# An antibody Fv against 4a-hydroxytetrahydrobiopterin dehydratase

The starting design is an antibody Fv that sits on a Dinophyceae 4a-hydroxytetrahydrobiopterin dehydratase mainly through CDR-H2 and CDR-H3, with support from the light chain. All structures and binding effects described here are computed, not measured.

Target: MASSALRRLSGVEVSKAMGKLSPQWRLSSDSSECIHRTFQFRDFIGAFGFMSRVALVAEKADHHPNWSNVYSTVEVKLWTHDAGGLTDKDFSLASAMDKAAADTGLADGTS

Starting design: VH: QVQLVQSGAEVKKPGASVKVSCKASGYTFTDYALNWMRQAPGQGLEWMGWITPWLDIATYADKFQGRVTFTLDTSISTAYMELSRLRSDDTAVYYCARARNPYYTATGLDIWGQGTLVTVSS VL: DVVMTQSPLSLPVTLGQPASISCRSSQSLVNSKGNSYLHWYLQKPGQSPQLLIYEASNRASGVPDRFSGSGSGTDFTLKISRVEAEDVGVYYCMQTLRLPLTFGQGTKLEIK

Here is the predicted structure of the unmutated complex.
């Protein structure tokens, strides 16, 4: 039987993947497992540039963030609905976001 | 100058293990997935799995689950594939290859290693 | 698993003539947005595979424009407008939509 591309990560795999991300990512464990981070940029152009770069990655991966933008702030929440938790798609998108943020210029200079 | 260089040919007996290395150069190793394939003599290509260096998470084809392990040493930009409990039908050329897009796995493989012949004979 | 079926398996061609290789998948390789997860490789004698076409129709860097890819859904075609001696080898299609990733059986192109 062919295995699905969709695979929920184990707790050990989640811990490992969290260690690869910026320390500003947080794991939520309430009603549903997700990761989240708030990005602060110098200005709106930084925030919009970040979102535009991430949008290209998200569209290619067919995996899109739950996010919002107010001026220079972008709030992000990632999970995989069909897995009921976290998959490698969530962490890969988070990794791409960390890189895009570093390239775009964060207000406080954090990754 | 982007390249993947694999370790040399190996001769093994049934039941042994083999570990093939794949050293990357000319690109940011941690940004691109590495895939492992094999090709038995006179036969086609078979995908064994991939590893994402930015997560250090491996995904294996079901056929190899439990016998193959992918690992990394990012300090030397090197990936490893170890196949255990070798059988004569594991005789093949083993390849590593890079996914063409960073942080994305569902794409073509644009850089291939030169291949490593593993011969399993009694 | 998604089964990839190539035809023909052996393709003798006269130099300068066109060639066409078919790849059929057991499941659609197009996502809801129309992106194709089908790629073509050439393995020349004694060499590693090299990427020719990615995402059904895009030529990889350095690939001559006599190579073209087309198709959608389950049926894909690689065409060579004029075969040259350097085109000899085995051609493989590969799908990347579903795990495990799978290749076609290969098409051996030879000059007759």
């Amino acid at each position: 039987m062919a295995s699905s591309a969709l695979r929920r990560l184990s707790g050990v795999e989640v811990s490992k993947a969290m260690g690869k991300l910026s320390p500003q990512w947080r794991l939520s464990s309430d009603s549903s497992e997700c990761i989240h981070r708030t990005f602060q940029f110098r200005d709106f152009i930084g925030a919009f540039g970040f979102m535009s770069r991430v949008a290209l990655v998200a569209e290619k991966a067919d995996h899109h963030p739950n996010w919002s933008n107010v001026y220079s702030t972008v709030e992000v929440k990632l999970w995989t609905h069909d897995a009921g938790g976290l998959t490698d798609k969530d962490f890969s998108l988070a990794s791409a976001m960390d890189k895009a943020a570093a390239d775009t210029g964060l207000a406080d200079g954090t990754s | 100058q982007v390249q993947l260089v694999q370790s040399g040919a190996e001769v093994k007996k049934p039941g042994a293990s083999v570990k093939v290395s794949c050293k990357a150069s000319g690109y940011t190793f941690t940004d691109y997935a590495l895939n492992w394939m094999r090709q038995a003599p006179g036969q086609g290509l078979e995908w064994m799995g991939w590893i994402t260096p930015w997560l250090d998470i491996a995904t294996y084809a079901d056929k190899f689950q439990g016998r193959v392990t992918f690992t990394l040493d990012t300090s030397i930009s090197t990936a490893y594939m170890e196949l255990s409990r070798l059988r004569s039908d594991d005789t093949a050329v083993y390849y590593c290859a890079r996914a063409r897009n960073p942080y994305y796995t569902a794409t073509g493989l644009d850089i291939w290693g030169q291949g490593t012949l593993v011969t399993v004979s009694s | 698993d998604v089964v990839m079926t190539q035809s023909p398996l052996s393709l003798p061609v006269t130099l300068g003539q066109p060639a066409s290789i078919s790849c059929r998948s057991s499941q659609s390789l197009v996502n809801s947005k129309g992106n194709s997860y089908l790629h073509w490789y050439l393995q020349k004698p004694g060499q590693s595979p090299q990427l020719l076409i990615y995402e059904a129709s895009n030529r990889a860097s350095g690939v001559p424009d006599r190579f073209s890819g087309s198709g959608s859904g389950t049926d894909f075609t690689l065409k060579i407008s004029r075969v040259e001696a350097e085109d000899v080898g085995v051609y493989y299609c590969m799908q990347t939509l579903r795990l495990p990733l799978t290749f076609g059986q290969g098409t051996k192109l030879e000059i007759k």

Binder residues carry H: for the heavy chain or L: for the light chain, while target residues have no prefix. Numbering is sequential along each chain.

In CDR-H2, H:W54 hydrogen-bonds to S92, H:L55 rests on D88 and F91, and H:D56 pairs with K16. CDR-H3 lays tyrosines against the target near S95 and K60. The light chain adds salt bridges to E59, K60 and D62, and a nonpolar contact with A5.

## 1. H:L55 and H:D56

The first trial substitutes L to F at position H:55 and D to I at H:56. The leucine lies against D88 and F91, and the aspartate holds K16 through a salt bridge and a backbone hydrogen bond.

Once these substitutions are made, binding is expected to fall far below that of the starting design, which remains the incumbent. The variant cannot be placed reliably. Lost charge pairing and added bulk are both plausible causes.

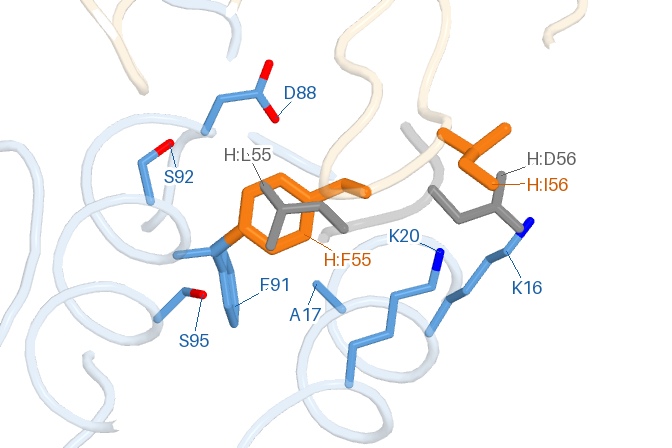
H:L55F and H:D56I near K16, D88 and F91, with old side chains gray, new ones orange and target residues blue. Dashes in these pictures mark polar contacts in a single prediction; only those that persist from model to model count as bonds in the text.

## 2. Three aromatics and H:CDR-flanking L:L99

The substitutions are W to Y at position H:54, Y to M at H:103, Y to Q at H:104 and L to Q at L:99. The old residues contact, respectively, S92 and S95; S95, A96 and K99; K60 and A61; and A5.

Against the target, the variant is predicted to perform far worse than the incumbent. Its position is uncertain, perhaps because so much packing changes at once.

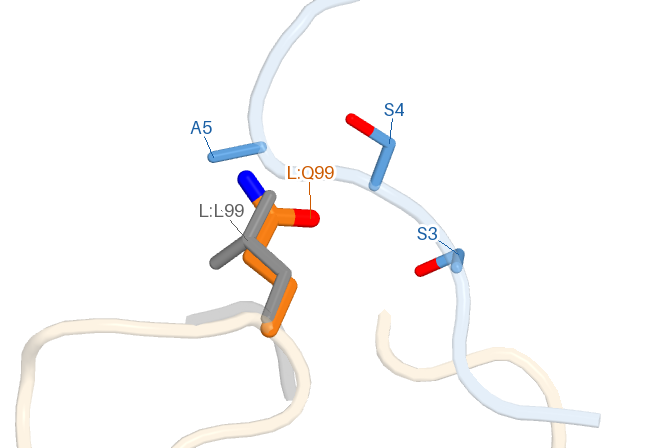
L:L99Q near S3, S4 and A5, with the variant laid onto the earlier design's pose.

## 3. H:D56, H:T59, H:Y103 and L:S32

This trial makes D to G at position H:56, T to H at H:59, Y to L at H:103 and S to A at L:32. The aspartate pairs with K16 and the tyrosine covers S95, A96 and K99. The threonine only grazes R7, as the serine does D62.

Predicted binding goes down sharply. No dependable complex emerges, and removal of the K16 salt bridge is again a suspect.

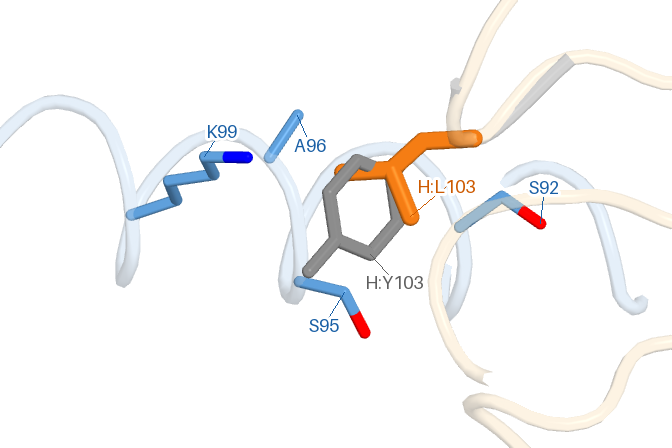
H:Y103L beside S92, S95, A96 and K99.

## 4. H:P53, H:Y103, L:K33 and L:L99

Here the changes are P to R at position H:53, Y to F at H:103, K to H at L:33 and L to V at L:99. The proline brushes K20, the tyrosine covers the S95 patch, the lysine bridges to E59 and D62, and the leucine meets A5.

With these in place, binding is expected to decrease greatly. The new contacts are unresolved, but histidine, mostly neutral, would probably replace lysine poorly between acidic residues.

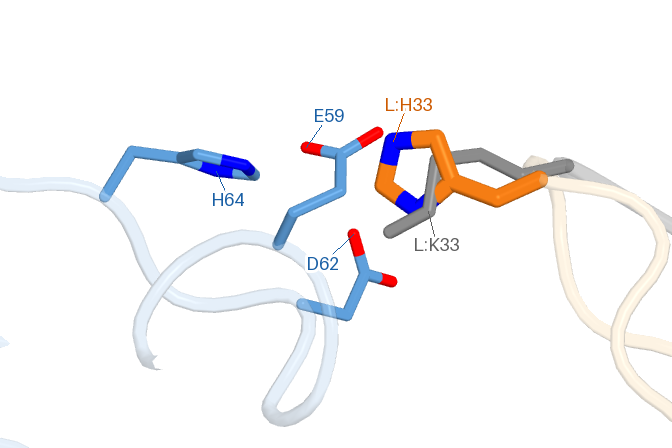
L:K33H near E59, D62 and H64, with the variant superposed on the earlier design's pose.

## 5. H:A58 and L:L99

A to V at position H:58 accompanies L to N at L:99. The alanine lightly touches R7, and the leucine rests on A5.

The modelled variant performs far worse than the incumbent and finds no clear seat. Asparagine may suit the methyl group of A5 poorly, though the valine could also contribute.

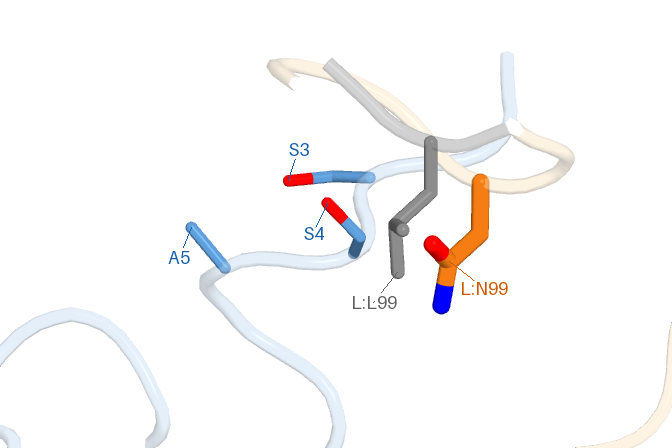
L:L99N beside S3, S4 and A5.

## 6. H:L55 and H:Y103

The substitutions are L to P at position H:55, which contacts D88 and F91, and Y to E at H:103, which contacts S95, A96 and K99.

Computed binding drops steeply, and no trustworthy arrangement remains. Proline may distort CDR-H2, while glutamate offers little nonpolar surface.

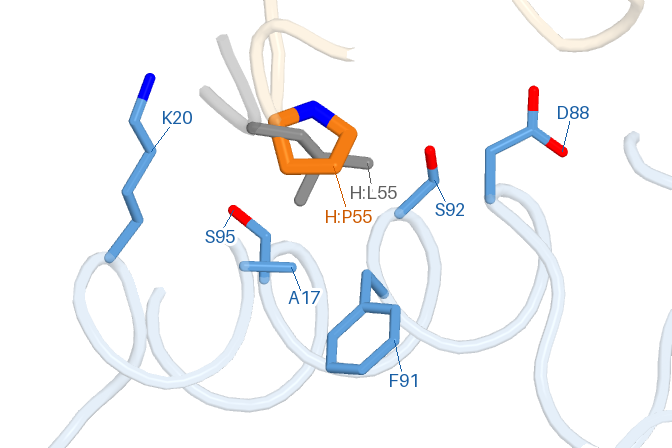
H:L55P near A17, K20, D88 and F91.

## 7. H:I57 and L:L99

This trial pairs I to W at position H:57 with L to V at L:99. The old side chains lie on L9 and A5, respectively.

After both changes, binding is expected to be much weaker than the incumbent's. The geometry is undetermined: tryptophan may crowd L9, or valine may fall short of A5.

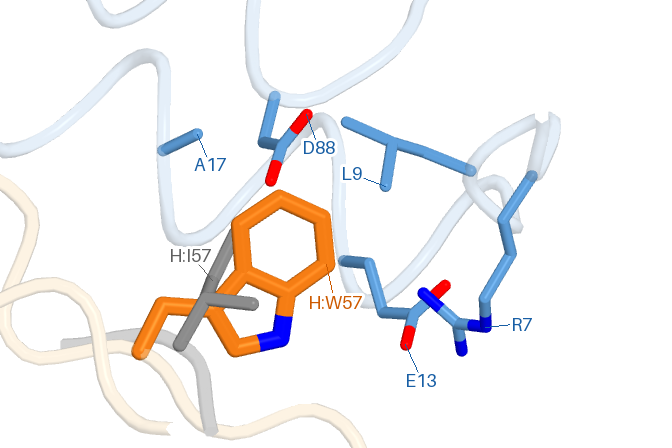
H:I57W near R7, L9 and E13.

## 8. H:A58 and L:L99 again

A to D at position H:58 joins L to Q at L:99, altering the faint contact with R7 and the packing against A5.

The variant is predicted to fare far worse, with no settled orientation. Any attraction between aspartate and R7 seems insufficient. Every loss of L:L99 has accompanied a large predicted decline, although none isolates it.

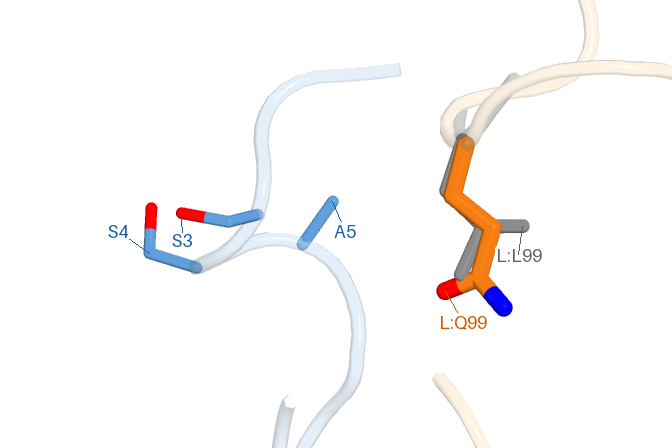
L:L99Q beside S3, S4 and A5.

## 9. H:T52 and H:Y104

The changes are T to V at position H:52 and Y to M at H:104. The threonine has no persistent target contact. The tyrosine lies on K60 and A61 and hydrogen-bonds to the K60 backbone.

Predicted binding goes up, and the variant becomes the incumbent. H:M104 keeps the packing without the hydrogen bond, and H:V52 just reaches D88. H:R100 no longer sits near the like-charged K60. That relief may help offset losing the salt bridge from L:E55 to K60 and the contact of H:Y103 with A96.

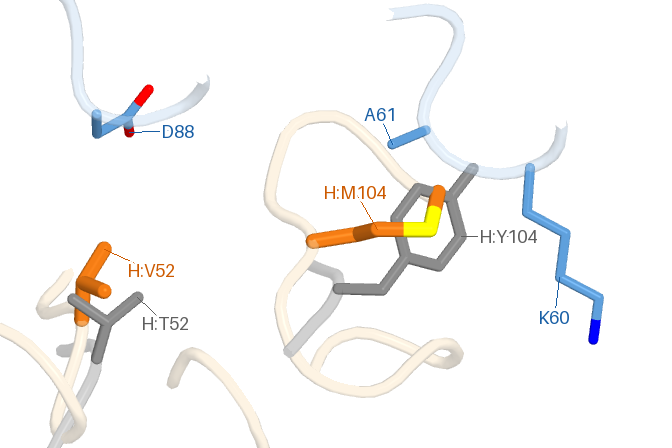
H:Y104M and H:T52V with K60, A61 and D88.

## 10. H:W50 and L:T96

W to V at position H:50 comes with T to E at L:96. The tryptophan presses against A5, and the threonine skims S4 and A5.

With this pair, binding is expected to decrease greatly relative to the new incumbent. The complex is poorly defined. Shrinking the nonpolar wall around A5, or adding a charge beside it, could be responsible.

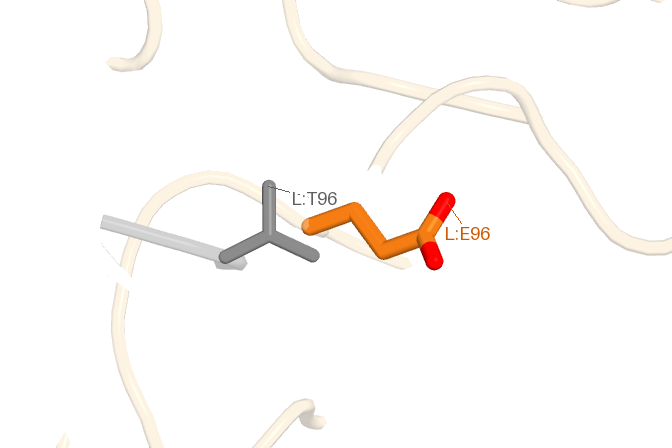
L:T96E, with no target residue close enough to be drawn.

## 11. H:V52, H:Y103, H:M104 and L:N35

This trial makes V to T at position H:52, Y to F at H:103, M to F at H:104 and N to I at L:35. The methionine rests on K60 and A61, while the valine, tyrosine and asparagine graze D88, S92 and D62, respectively.

In the prediction, the variant performs far worse and lacks a credible placement. It discards both substitutions from trial 9, which may matter, but no contacts are available to explain the loss.

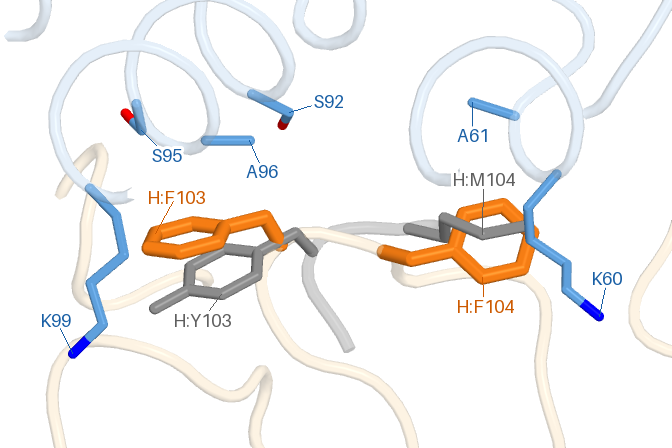
H:Y103F and H:M104F near K60, A61, S92 and S95.

## 12. H:L55 and L:L97

The substitutions are L to I at position H:55 and L to F at L:97. The first leucine meets D88 and F91. The second lies against S4 and shares a backbone-to-backbone hydrogen bond with A5.

Computed binding rises, and both changes are carried forward. H:I55 adds A17 to its contacts, L:F97 preserves its predecessor's, and packing is gained from H:W54 to S95 and from H:Y103 to A96. A closer overall fit is the likely reason.

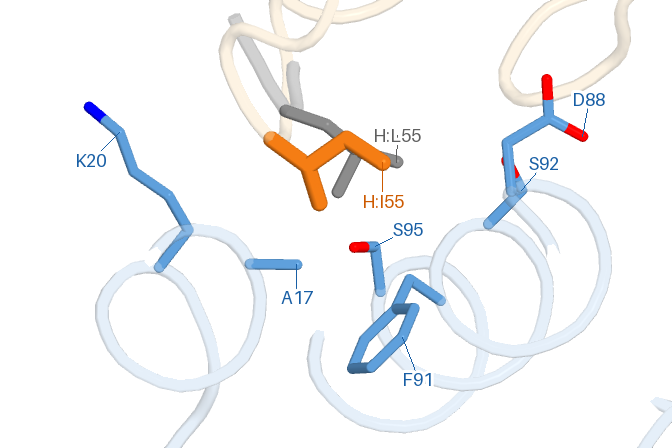
H:L55I among A17, K20, D88 and F91.

## 13. H:A106 and L:Y37

A to N at position H:106 accompanies Y to K at L:37. The alanine brushes S4 and A5, and the tyrosine leans on S4.

Once these are introduced, binding is expected to fall far below the incumbent's. H:N106 merely grazes K89, L:K37 holds no lasting contact, and H:Y103 leaves K99. The binder probably loses support around the target's N-terminal loop.

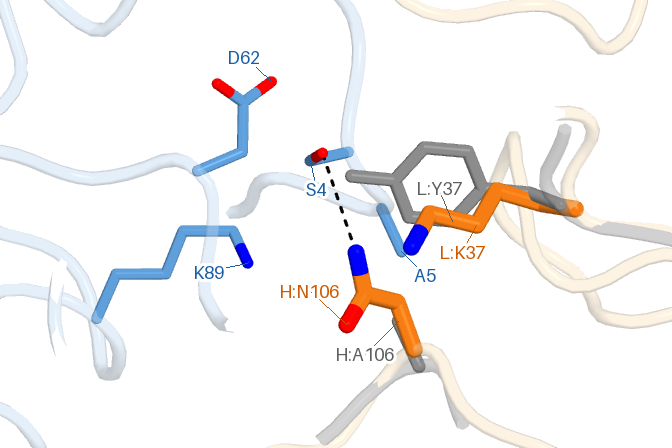
H:A106N and L:Y37K with S4, A5, D62 and K89.

## 14. H:P53, H:I55, H:Y103 and L:N35

The changes are P to V at position H:53, I to L at H:55, Y to I at H:103 and N to K at L:35. The isoleucine contacts A17, D88 and F91, and the tyrosine S95, A96 and K99. The other two make no consistent contact.

The variant is predicted to perform better and becomes the incumbent. H:I103 settles on a different patch, V57, K60 and A61, while H:L55 adds K20. H:V53 stays clear of the target, and L:K35 skims K60 and D62.

Nearby, H:W54 trades S92 for packing and a backbone hydrogen bond with K20, H:V52 closes on D88, and H:M104 releases K60. The gain plausibly comes from this collective repacking and cannot be assigned to one substitution.

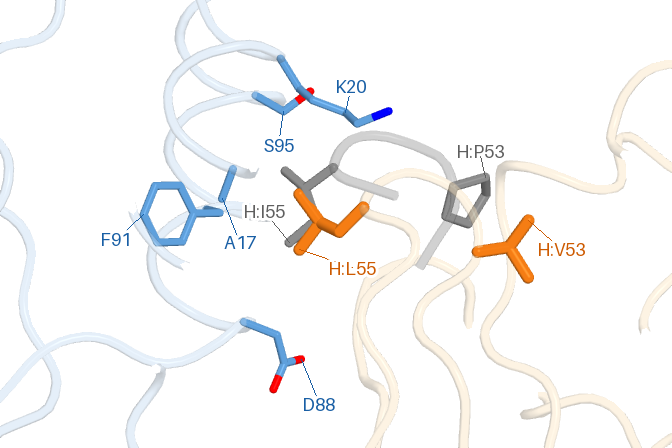
H:I55L and H:P53V near A17, K20, D88 and F91.

## 15. H:V52 and L:R98

V to G at position H:52 joins R to A at L:98. The valine rests on D88, and the arginine lightly touches A5.

Predicted binding goes down sharply, so the incumbent stands. H:G52 loses D88, while L:A98 still grazes A5 and L:N31 gains S3. Lost valine packing or a looser CDR-H2 seems likely, though the arginine's removal may contribute.

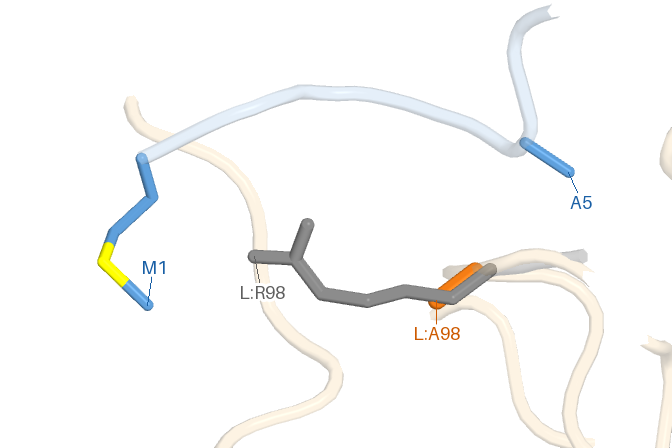
L:R98A near M1 and A5.

## What the target wants from a binder

The best design comes from trial 14 and is predicted to bind far better than the start, with a confidently modelled interface. It carries H:V52, H:V53, H:I103, H:M104, L:K35 and L:F97.

Final design: VH: QVQLVQSGAEVKKPGASVKVSCKASGYTFTDYALNWMRQAPGQGLEWMGWIVVWLDIATYADKFQGRVTFTLDTSISTAYMELSRLRSDDTAVYYCARARNPIMTATGLDIWGQGTLVTVSS VL: DVVMTQSPLSLPVTLGQPASISCRSSQSLVNSKGKSYLHWYLQKPGQSPQLLIYEASNRASGVPDRFSGSGSGTDFTLKISRVEAEDVGVYYCMQTFRLPLTFGQGTKLEIK

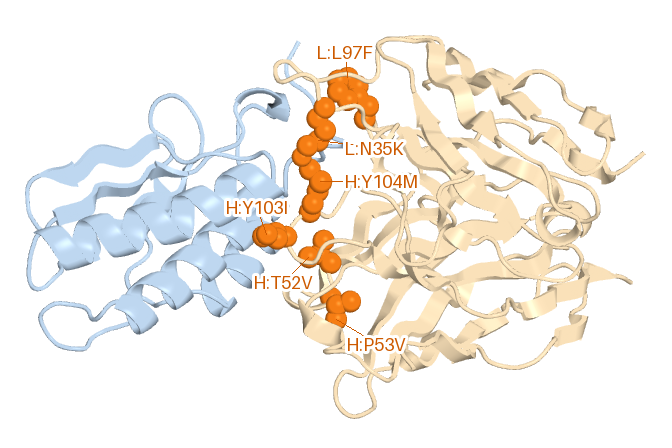
The final complex, with the target pale blue, the binder pale orange and side chains that differ from the start as orange spheres.

The predictions favor nonpolar side chains against the target's helices: valine at H:52, tryptophan at H:54, leucine or isoleucine at H:55 beside F91, and isoleucine at H:103 with methionine at H:104 around A61. H:I57 covers L9 and E13. Around A5, they favor keeping H:W50, H:A106 and L:L99, along with the backbone hydrogen bond from L:97.

Polar partners complete the favored interface: an acid at H:56 for K16, a lysine at L:33 for E59, and hydrogen bonds from H:T59 to R7, H:T105 to D88, and L:N31 and L:Y37 to D62.

The predictions disfavor removing those charge pairs, putting smaller or polar residues around A5, and placing glycine at H:52, phenylalanine or proline at H:55, or tryptophan at H:57. Because every trial combines substitutions, each of these preferences remains an inference.